# Fitting a minibinder to a RidA family protein

The site on this bacterial RidA family protein posed a mixed chemical problem. Nonpolar side chains and exposed backbone lay among charged residues, spread over a helical stretch, a loop and a strand. A binder had to cover the greasy parts without burying a charge that lacked a partner. All structures and outcomes described here were predicted computationally, and none was tested by experiment.

Target sequence: MEFERRNYPELPQPSGAFHHSVRSGNTLYIAGSTAGGTSAATGDIAAQAEAILDKFEHILKENGGTLANVVKVTSFVTDLREAPAAGEVRMKRFAGAFPASTQVQVAALGTPDLKIEIDAIAILPD

Starting binder, 76 residues: SDENEEIMRELEEILEMVKGVVEEFVKENPDVDVRVSPDFGNVMVYIFTEDEDSPAVKILALILKEVYKVDYLILR

Predicted starting complex, target first:
């Protein structure tokens, strides 16, 4: 079994022991991503969700896919009162091609300004 | 696609109906914070209250679950 471990130079680089993505066959595992390293990092949860989905879109494009190829997401938010605003962003961006999903509230993310983190699994076209 | 457009339309319809129910509840219970979210390709209702045993909150939860078939979560 072979794995392609990949970082993308246009994205904020990993600060720890992980890659932006790992690919096995047509399955793409996208690392937990935040708005960190973007202009949205101090913005509201909707702006942060947009930035995360922009990162996913870039990674998917580099692998021949789109957001419609995302089949599973896991979302971590620091305040569920704000979660509806992120939900509106996800509804618009996935546009009916909705992934399987888990969302939980966590005590903290990497910095106090970060409000949402999402990881994803995609199935790429042949 | 036509399928995706239909899924979006159905989600928007359910979201609008649930928001209507929640708006009427909040009018009568202004101290309870209720948020309606299009999470997970469906609707989730977050009920923020210090009094989870309140009859009004229990009735709302029952309506959401049994009438609208949507999930809810009660939080502090």

The binder's first helix lay against target Met91 and the loop from Ala95 to Phe98. Its first strand ran past target Arg81, Pro84 and Arg90, and two further strands covered target Leu80. At each step a script changed the current lead, meaning the best design so far.

## The sheet and its adjoining loop

Step 1 made S37A/F48M/L73Q/R76E. Binder Ser37 had rested on target Pro84 and binder Phe48 on Leu80 and Arg81, while binder Leu73 and Arg76 grazed Leu80 and Arg81, respectively. The prediction placed the variant far below the starting design. No reliable bound arrangement emerged, so the loss could not be traced to one change.

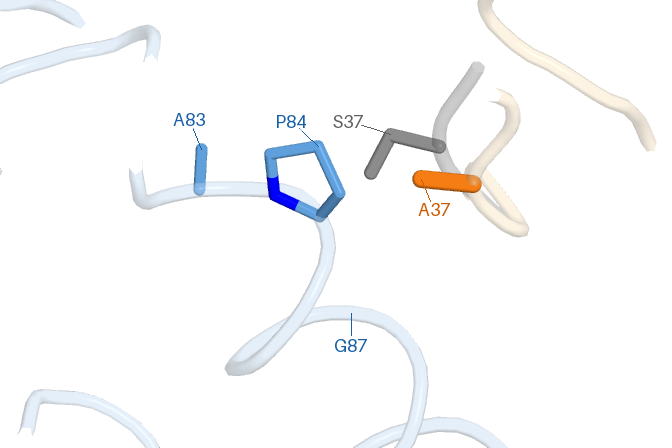
S37A near target Ala83, Pro84 and Gly87, with the old side chain gray, the new one orange and the target's residues blue. Only one of the repeated predictions is pictured each time, with dashes for its possible hydrogen bonds; only those that persist from model to model count as bonds in the text.

Step 2 made N4L/S37I, replacing binder Asn4, which lay on target Gly96 and Ala97, and the serine over target Pro84. The variant's predicted grip loosened greatly, and its placement became uncertain. A branched isoleucine may have crowded the target helix, although its effect was not separated from that of N4L.

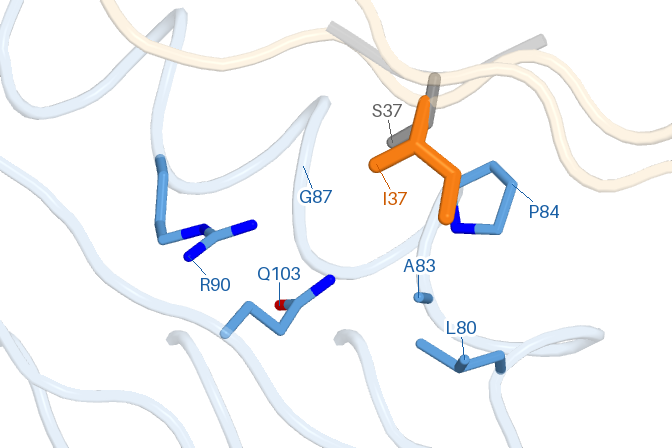
S37I, laid onto the earlier design's pose, near target Ala83, Pro84 and Gly87.

Step 3 made L11Y/K19Y/F40T/R76W. In the binder, Leu11 had touched target Met91 and Phe98, Lys19 had formed a salt bridge with target Glu88, Phe40 had met target Ser101, and Arg76 had brushed target Arg81. In the modelled complex, the variant bound less favorably than the current lead. Tyr11 kept the leucine's partners, Tyr19 hydrogen-bonded to Glu88, and Trp76 found no lasting contact. Thr40 hydrogen-bonded to target Arg90 and Ser101 and lay against Phe94, Phe98 and Pro99. Those additions apparently did not offset the costs, perhaps including the lost salt bridge.

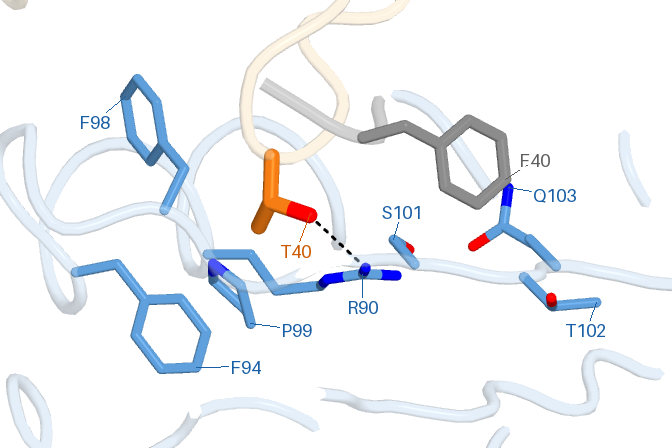
F40T among target Arg90, Phe94, Phe98, Pro99 and Ser101.

Step 4 made R35E/P38E/F40M/L62F. Binder Arg35 had hydrogen-bonded to the backbone of target Arg81, binder Pro38 had covered Gly87, Glu88 and Met91, and binder Phe40 had met Ser101; Leu62 had no steady target partner. The changes were predicted to leave a much poorer binder. Met40 reached a broad, largely nonpolar patch, but Glu35 only skimmed the target, Glu38 kept just Met91, and binder Lys19 lost its salt bridge. Placing a carboxylate near target Glu88 was one plausible cost.

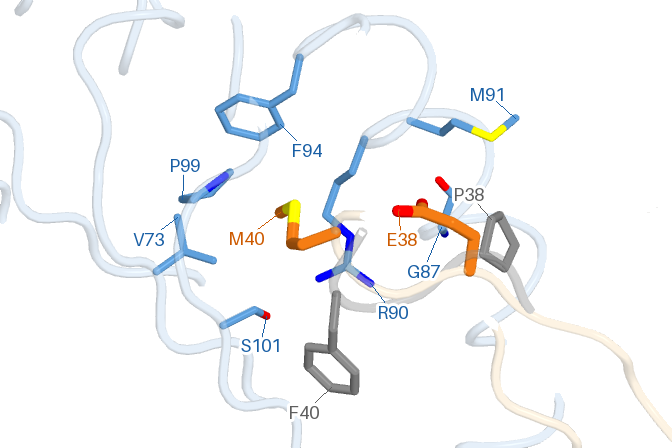
F40M and P38E with target Val73, Gly87, Arg90, Met91 and Phe94.

Step 5 made R35Y alone, replacing the binder arginine that lay against target Arg81 and bonded to its backbone. This yielded a binder predicted to grip more firmly, and it became the current lead. Tyr35 rested on both Arg81 and Pro84 of the target. Binder Ser37 gained a hydrogen bond to the backbone of target Ala83, and binder Tyr46 also reached Ala83, although binder Asp33 lost its salt bridge with Arg81. The ring probably offered a better packing surface while removing a positive charge from beside another.

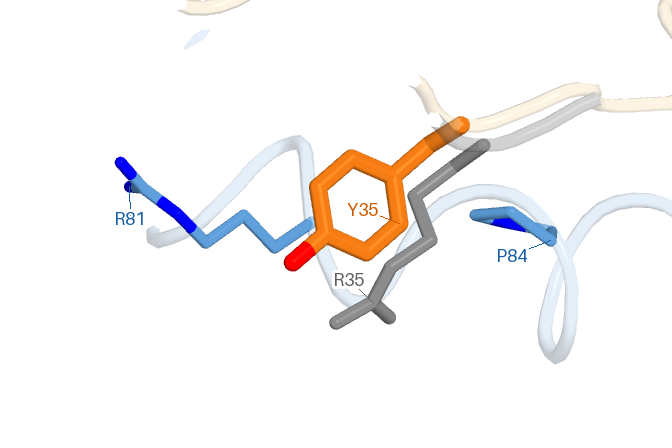
R35Y beside target Arg81 and Pro84.

## The first helix and the first strand

Step 6 made L11Y/L15V/S37T/L75V. Binder Leu11 had contacted target Met91 and Phe98, and binder Ser37 had sat on Ala83 and Pro84. Binder Leu15 and Leu75 had grazed target Glu88 and Leu80, respectively. In predicted binding, this was a large setback. Tyr11 and Thr37 kept the same neighbors and Val75 still grazed Leu80, but Val15 lost touch, the hydrogen bond to Ala83 disappeared, and binder Tyr46 left Ala83. Threonine's extra methyl may have disturbed a close fit.

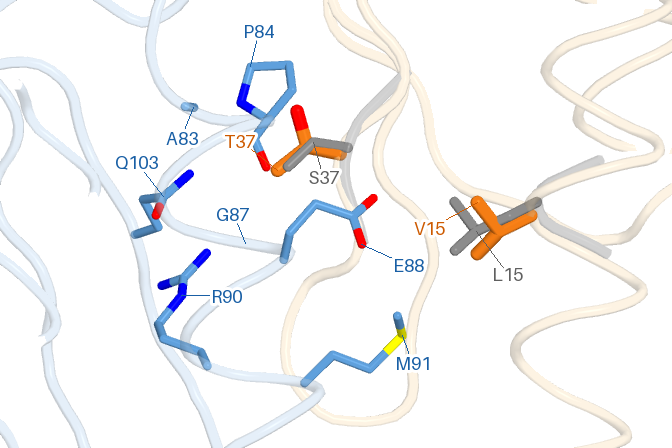
S37T and L15V with target Ala83, Pro84, Glu88 and Met91.

Step 7 made M8F/L11Y/D39T/L75S. Binder Met8 and Leu11 had shared target Met91 and Phe98, with Met8 also reaching Ala95 and Gly96. Binder Asp39 had lightly touched target Arg90 and Ser101, as Leu75 had target Leu80. The calculation put the variant far below the current lead and gave it no dependable position. Two new aromatic rings on one helix face may have been too bulky, but neither was tested alone.

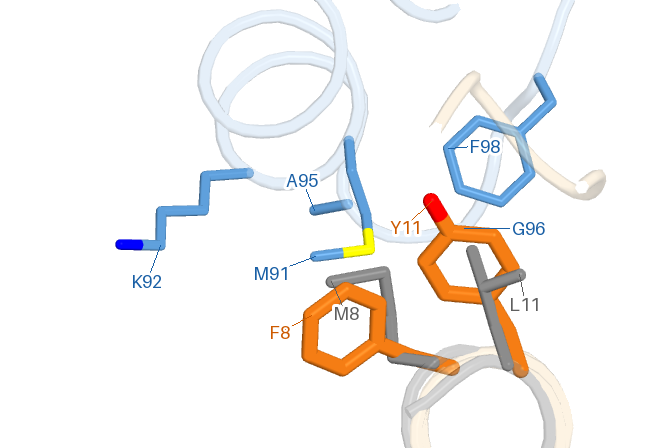
M8F and L11Y, laid onto the earlier design's pose, near target Met91, Ala95, Gly96 and Phe98.

Step 8 made N4M/S37I, where binder Asn4 had touched target Gly96 and binder Ser37 had bonded to target Ala83. The modelled grip loosened sharply, leaving no trustworthy complex. Ile37 had now fared badly alongside two different residues at position 4, which strengthened the suspicion of crowding without proving it.

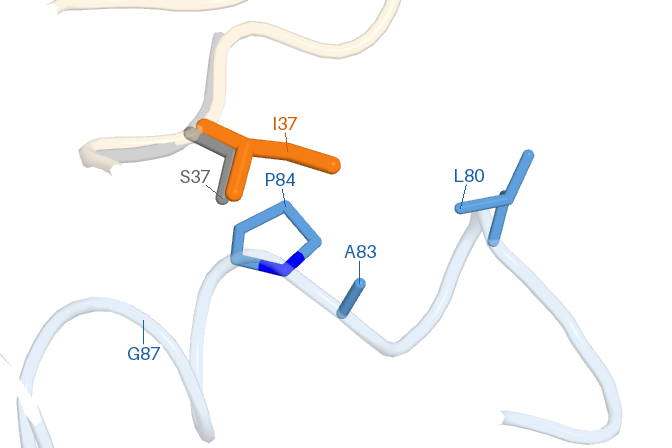
S37I near target Leu80, Ala83, Pro84 and Gly87.

Step 9 made Y35F/S37Q/P38D/F40L. Binder Tyr35, Ser37 and Pro38 had followed the target from Arg81 to Met91. In this lead, binder Phe40 lay against target Val73, Arg90, Phe94, Phe98, Pro99 and Ser101. In simulation, the variant was predicted to bind far less favorably and had no well-defined placement. A longer residue at 37 and an acid near target Glu88 were both possible causes.

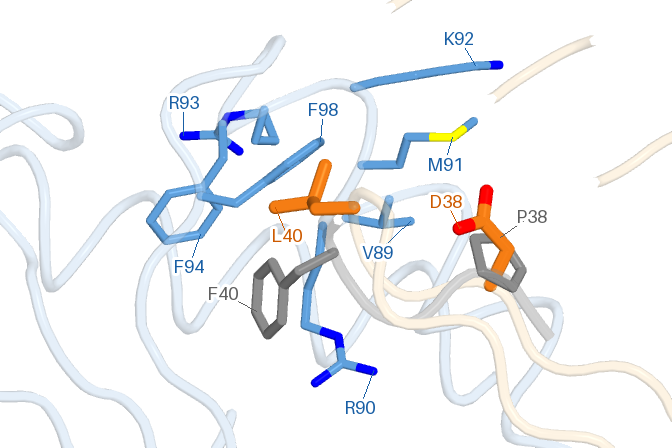
F40L and P38D, laid onto the earlier design's pose, near target Arg90, Met91, Phe94 and Phe98.

Step 10 made N4P/D33E/S37A/F40G. Binder Asn4 had touched target Gly96, Asp33 had lacked a steady partner, Ser37 had bonded to target Ala83, and Phe40 had covered the patch around target Phe94. The combination was predicted to make a better binder, and all four changes were carried forward. Glu33 formed a salt bridge with target Arg81, plausibly through its longer reach. Pro4 stayed on Gly96, Ala37 fitted against target Ala83 and Pro84 without the hydrogen bond, and binder Leu75 settled onto target Leu80. Gly40 only skimmed its patch, so the ring was dispensable in this combination, though its removal was not necessarily helpful.

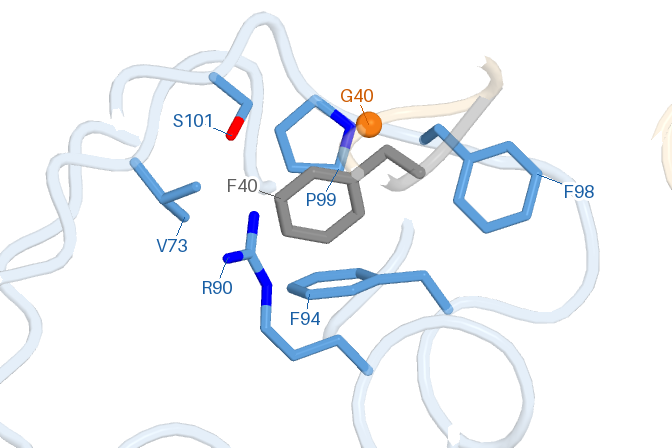
F40G with target Val73, Arg90, Phe94, Phe98, Pro99 and Ser101.

## Around target Phe98, and the binder's second helix

Step 11 made M8L, replacing the binder methionine that spanned target Met91, Ala95, Gly96 and Phe98. The resulting binder was expected to grip about as firmly, and the lead stayed unchanged. Leu8 kept only Met91 and Ala95, while binder Glu12 came to rest against Met91, perhaps compensating for leucine's shorter reach.

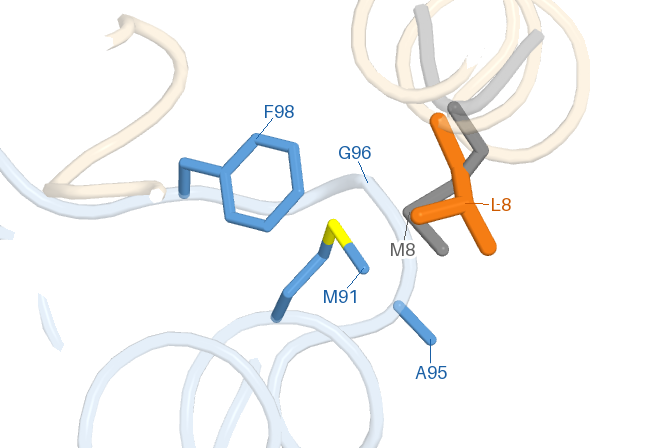
M8L beside target Met91, Ala95, Gly96 and Phe98.

Step 12 made G40W/G41V in a binder loop. Both glycines had brushed target Phe98, and Gly40 had also skimmed target Arg90, Pro99 and Ser101. For computed binding, this was a long way backward, and no credible complex was found. The loop may have lacked room for both side chains, or needed a backbone shape at 41 that glycine adopts more easily.

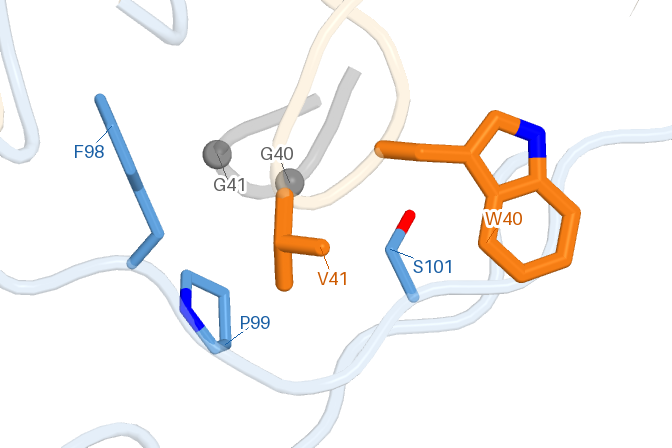
G40W and G41V near target Phe98, Pro99 and Ser101.

Step 13 made L62S in the binder's second helix, where leucine had no lasting target contact. The prediction placed it roughly level with the current lead, and it was not kept. Ser62 made no steady contact either, consistent with a position outside the interface.

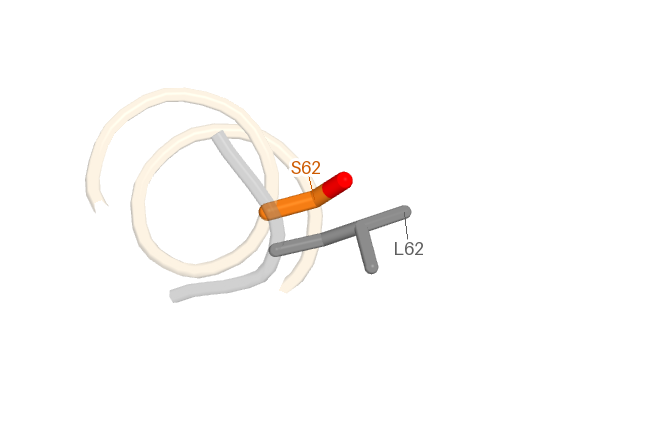
L62S, with no target residue close enough to be drawn.

Step 14 made L11M/Y35N/P38L/G40F. Binder Leu11 had met target Met91 and Phe98, Tyr35 had covered target Arg81 and Pro84, Pro38 had sat over target Gly87, Glu88 and Met91, and Gly40 had made only glancing contacts. The predicted grip slackened greatly, and the binder could not be placed with confidence. Earlier leads had accommodated Phe40, so the other changes seemed likelier causes.

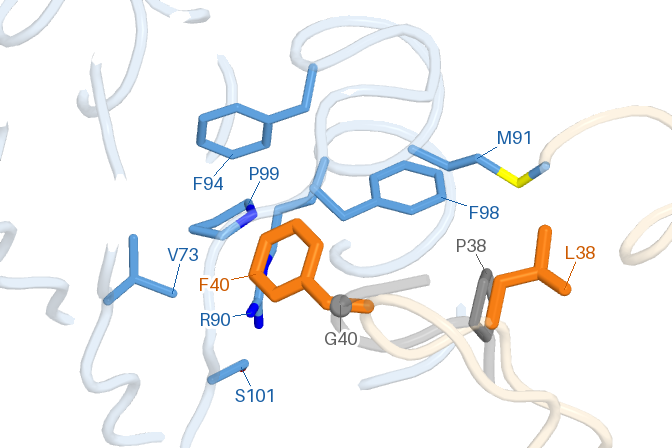
G40F and P38L with target Val73, Arg90, Met91, Phe94 and Phe98.

Step 15 made I7A/E12K in the binder's first helix. Ile7 had leaned on target Phe98, and Glu12 had no steady target partner. In simulations of the complex, the variant was predicted to bind more favorably, and it became the current lead. Ala7 touched target Gly96 as well as Phe98, and Lys12 lay against target Met91, while binder Met8 let go of Gly96. Alanine may have let the helix sit closer, and lysine's hydrocarbon stem could have helped cover the methionine, but the two effects were not separated.

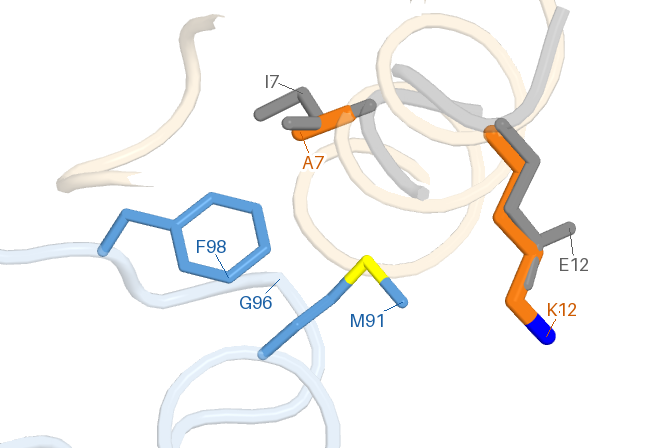
I7A and E12K beside target Met91, Gly96 and Phe98.

## Along the first strand and into the loop

Step 16 made P4E/Y35N/P38A/S54D. Binder Pro4 had touched target Gly96, Tyr35 had covered target Arg81 and Pro84, and Pro38 had met target Gly87, Glu88 and Met91; binder Ser54 had no regular contact. Against the current lead, this was predicted to be a far poorer binder. Glu4 reached target Gly96 and Ala97, Asn35 bonded to the Arg81 backbone and touched Pro84, Ala38 lost Glu88, and Asp54 remained unengaged. The new hydrogen bond may have been a poor exchange for the packing of the tyrosine and proline rings.

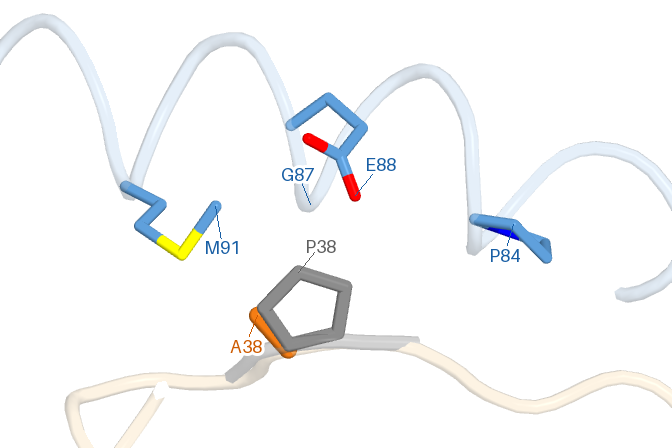
P38A with target Pro84, Gly87, Glu88 and Met91.

Step 17 made A37W alone, where the binder's methyl group had sat against target Ala83 and Pro84. It yielded a binder modelled to grip far less firmly. Trp37 kept both partners and added target Leu80, but binder Phe48 lost Leu80, and binder Tyr46 lost both Ala83 and its hydrogen bond to target Gln103. The indole apparently made room for itself at the expense of the neighboring strand, the most direct evidence that space at 37 was limited.

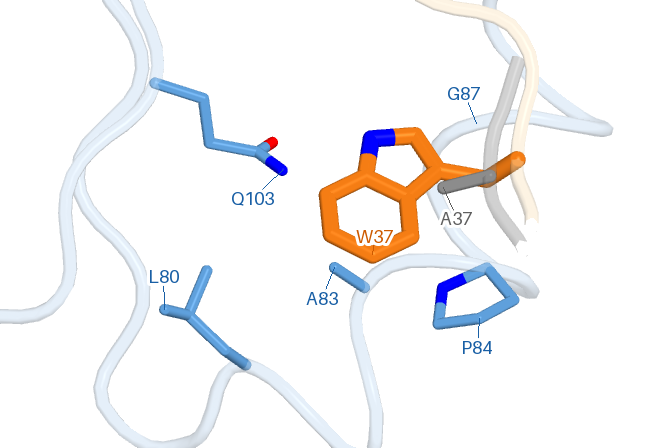
A37W among target Leu80, Ala83, Pro84, Gly87 and Gln103.

Step 18 made E33L/Y35L/D39L/F48L. Binder Glu33 and Asp39 had formed salt bridges with target Arg81 and Arg90, respectively, and Asp39 had also bonded to target Ser101. Binder Tyr35 and Phe48 had together covered target Leu80, Arg81 and Pro84. In terms of predicted binding, this was a major loss, with no reliable arrangement to inspect. Leucine could supply neither a countercharge nor a flat ring, and either omission may have mattered.

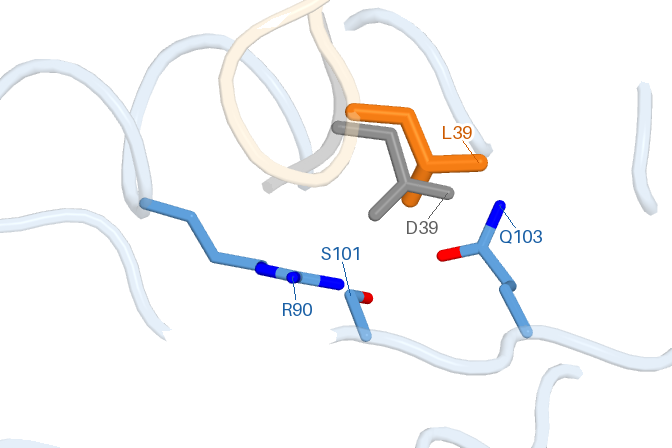
D39L near target Arg90, Ser101 and Gln103.

Step 19 made G41I, at the binder glycine that grazed target Phe98. The calculation placed it below the current lead. Ile41 still only grazed Phe98, while binder Met8 regained target Gly96 and binder Leu15 lost its contact with target Met91. A branched residue may have strained the loop and shifted the helix, though the local contacts did not explain the result.

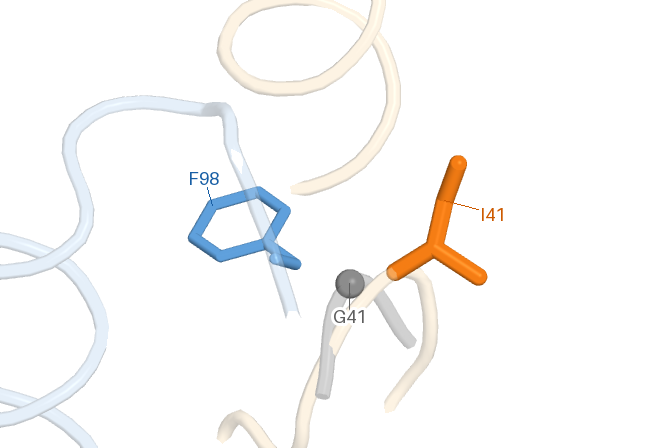
G41I beside target Phe98.

## The whole interface

The best design came from step 15 and was predicted to bind far better than the start. It carried N4P/I7A/E12K/D33E/R35Y/S37A/F40G.

Final sequence: SDEPEEAMRELKEILEMVKGVVEEFVKENPDVEVYVAPDGGNVMVYIFTEDEDSPAVKILALILKEVYKVDYLILR

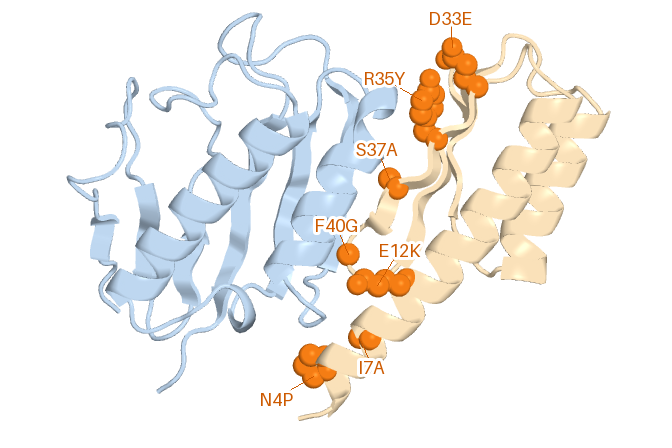
The final complex, with the target pale blue, the binder pale orange and the side chains that differ from the start as orange spheres.

On the binder's first strand, the predictions favored tyrosine at 35, lying over target Arg81 and Pro84, and a small residue, alanine or serine, at 37 against target Ala83 and Pro84. Single changes supported both preferences. Binder Pro38 covered target Gly87, Glu88 and Met91, and every variant lacking it fared much worse, though always with other changes present. The favored design paired acids at 33 and 39 with target Arg81 and Arg90. Binder Tyr46, Phe48 and Leu75 covered target Leu80, with the tyrosine also bonding to target Gln103.

On the binder's first helix, the favored arrangement put compact Pro4 and Ala7 against target Gly96 and nonpolar Met8 and Leu11 on target Met91 and Phe98. Binder Lys12 and Leu15 added cover for Met91, and Lys19 paired with target Glu88. In the binder's loop, glycine sufficed at 40 and was preferred at 41. The predictions argued against bulk at 37, branched residues at 41 and, less directly, acids at 38, tyrosine at 11 or removal of the salt bridges. Above all, they favored side chains that fitted without displacing their neighbors from the target.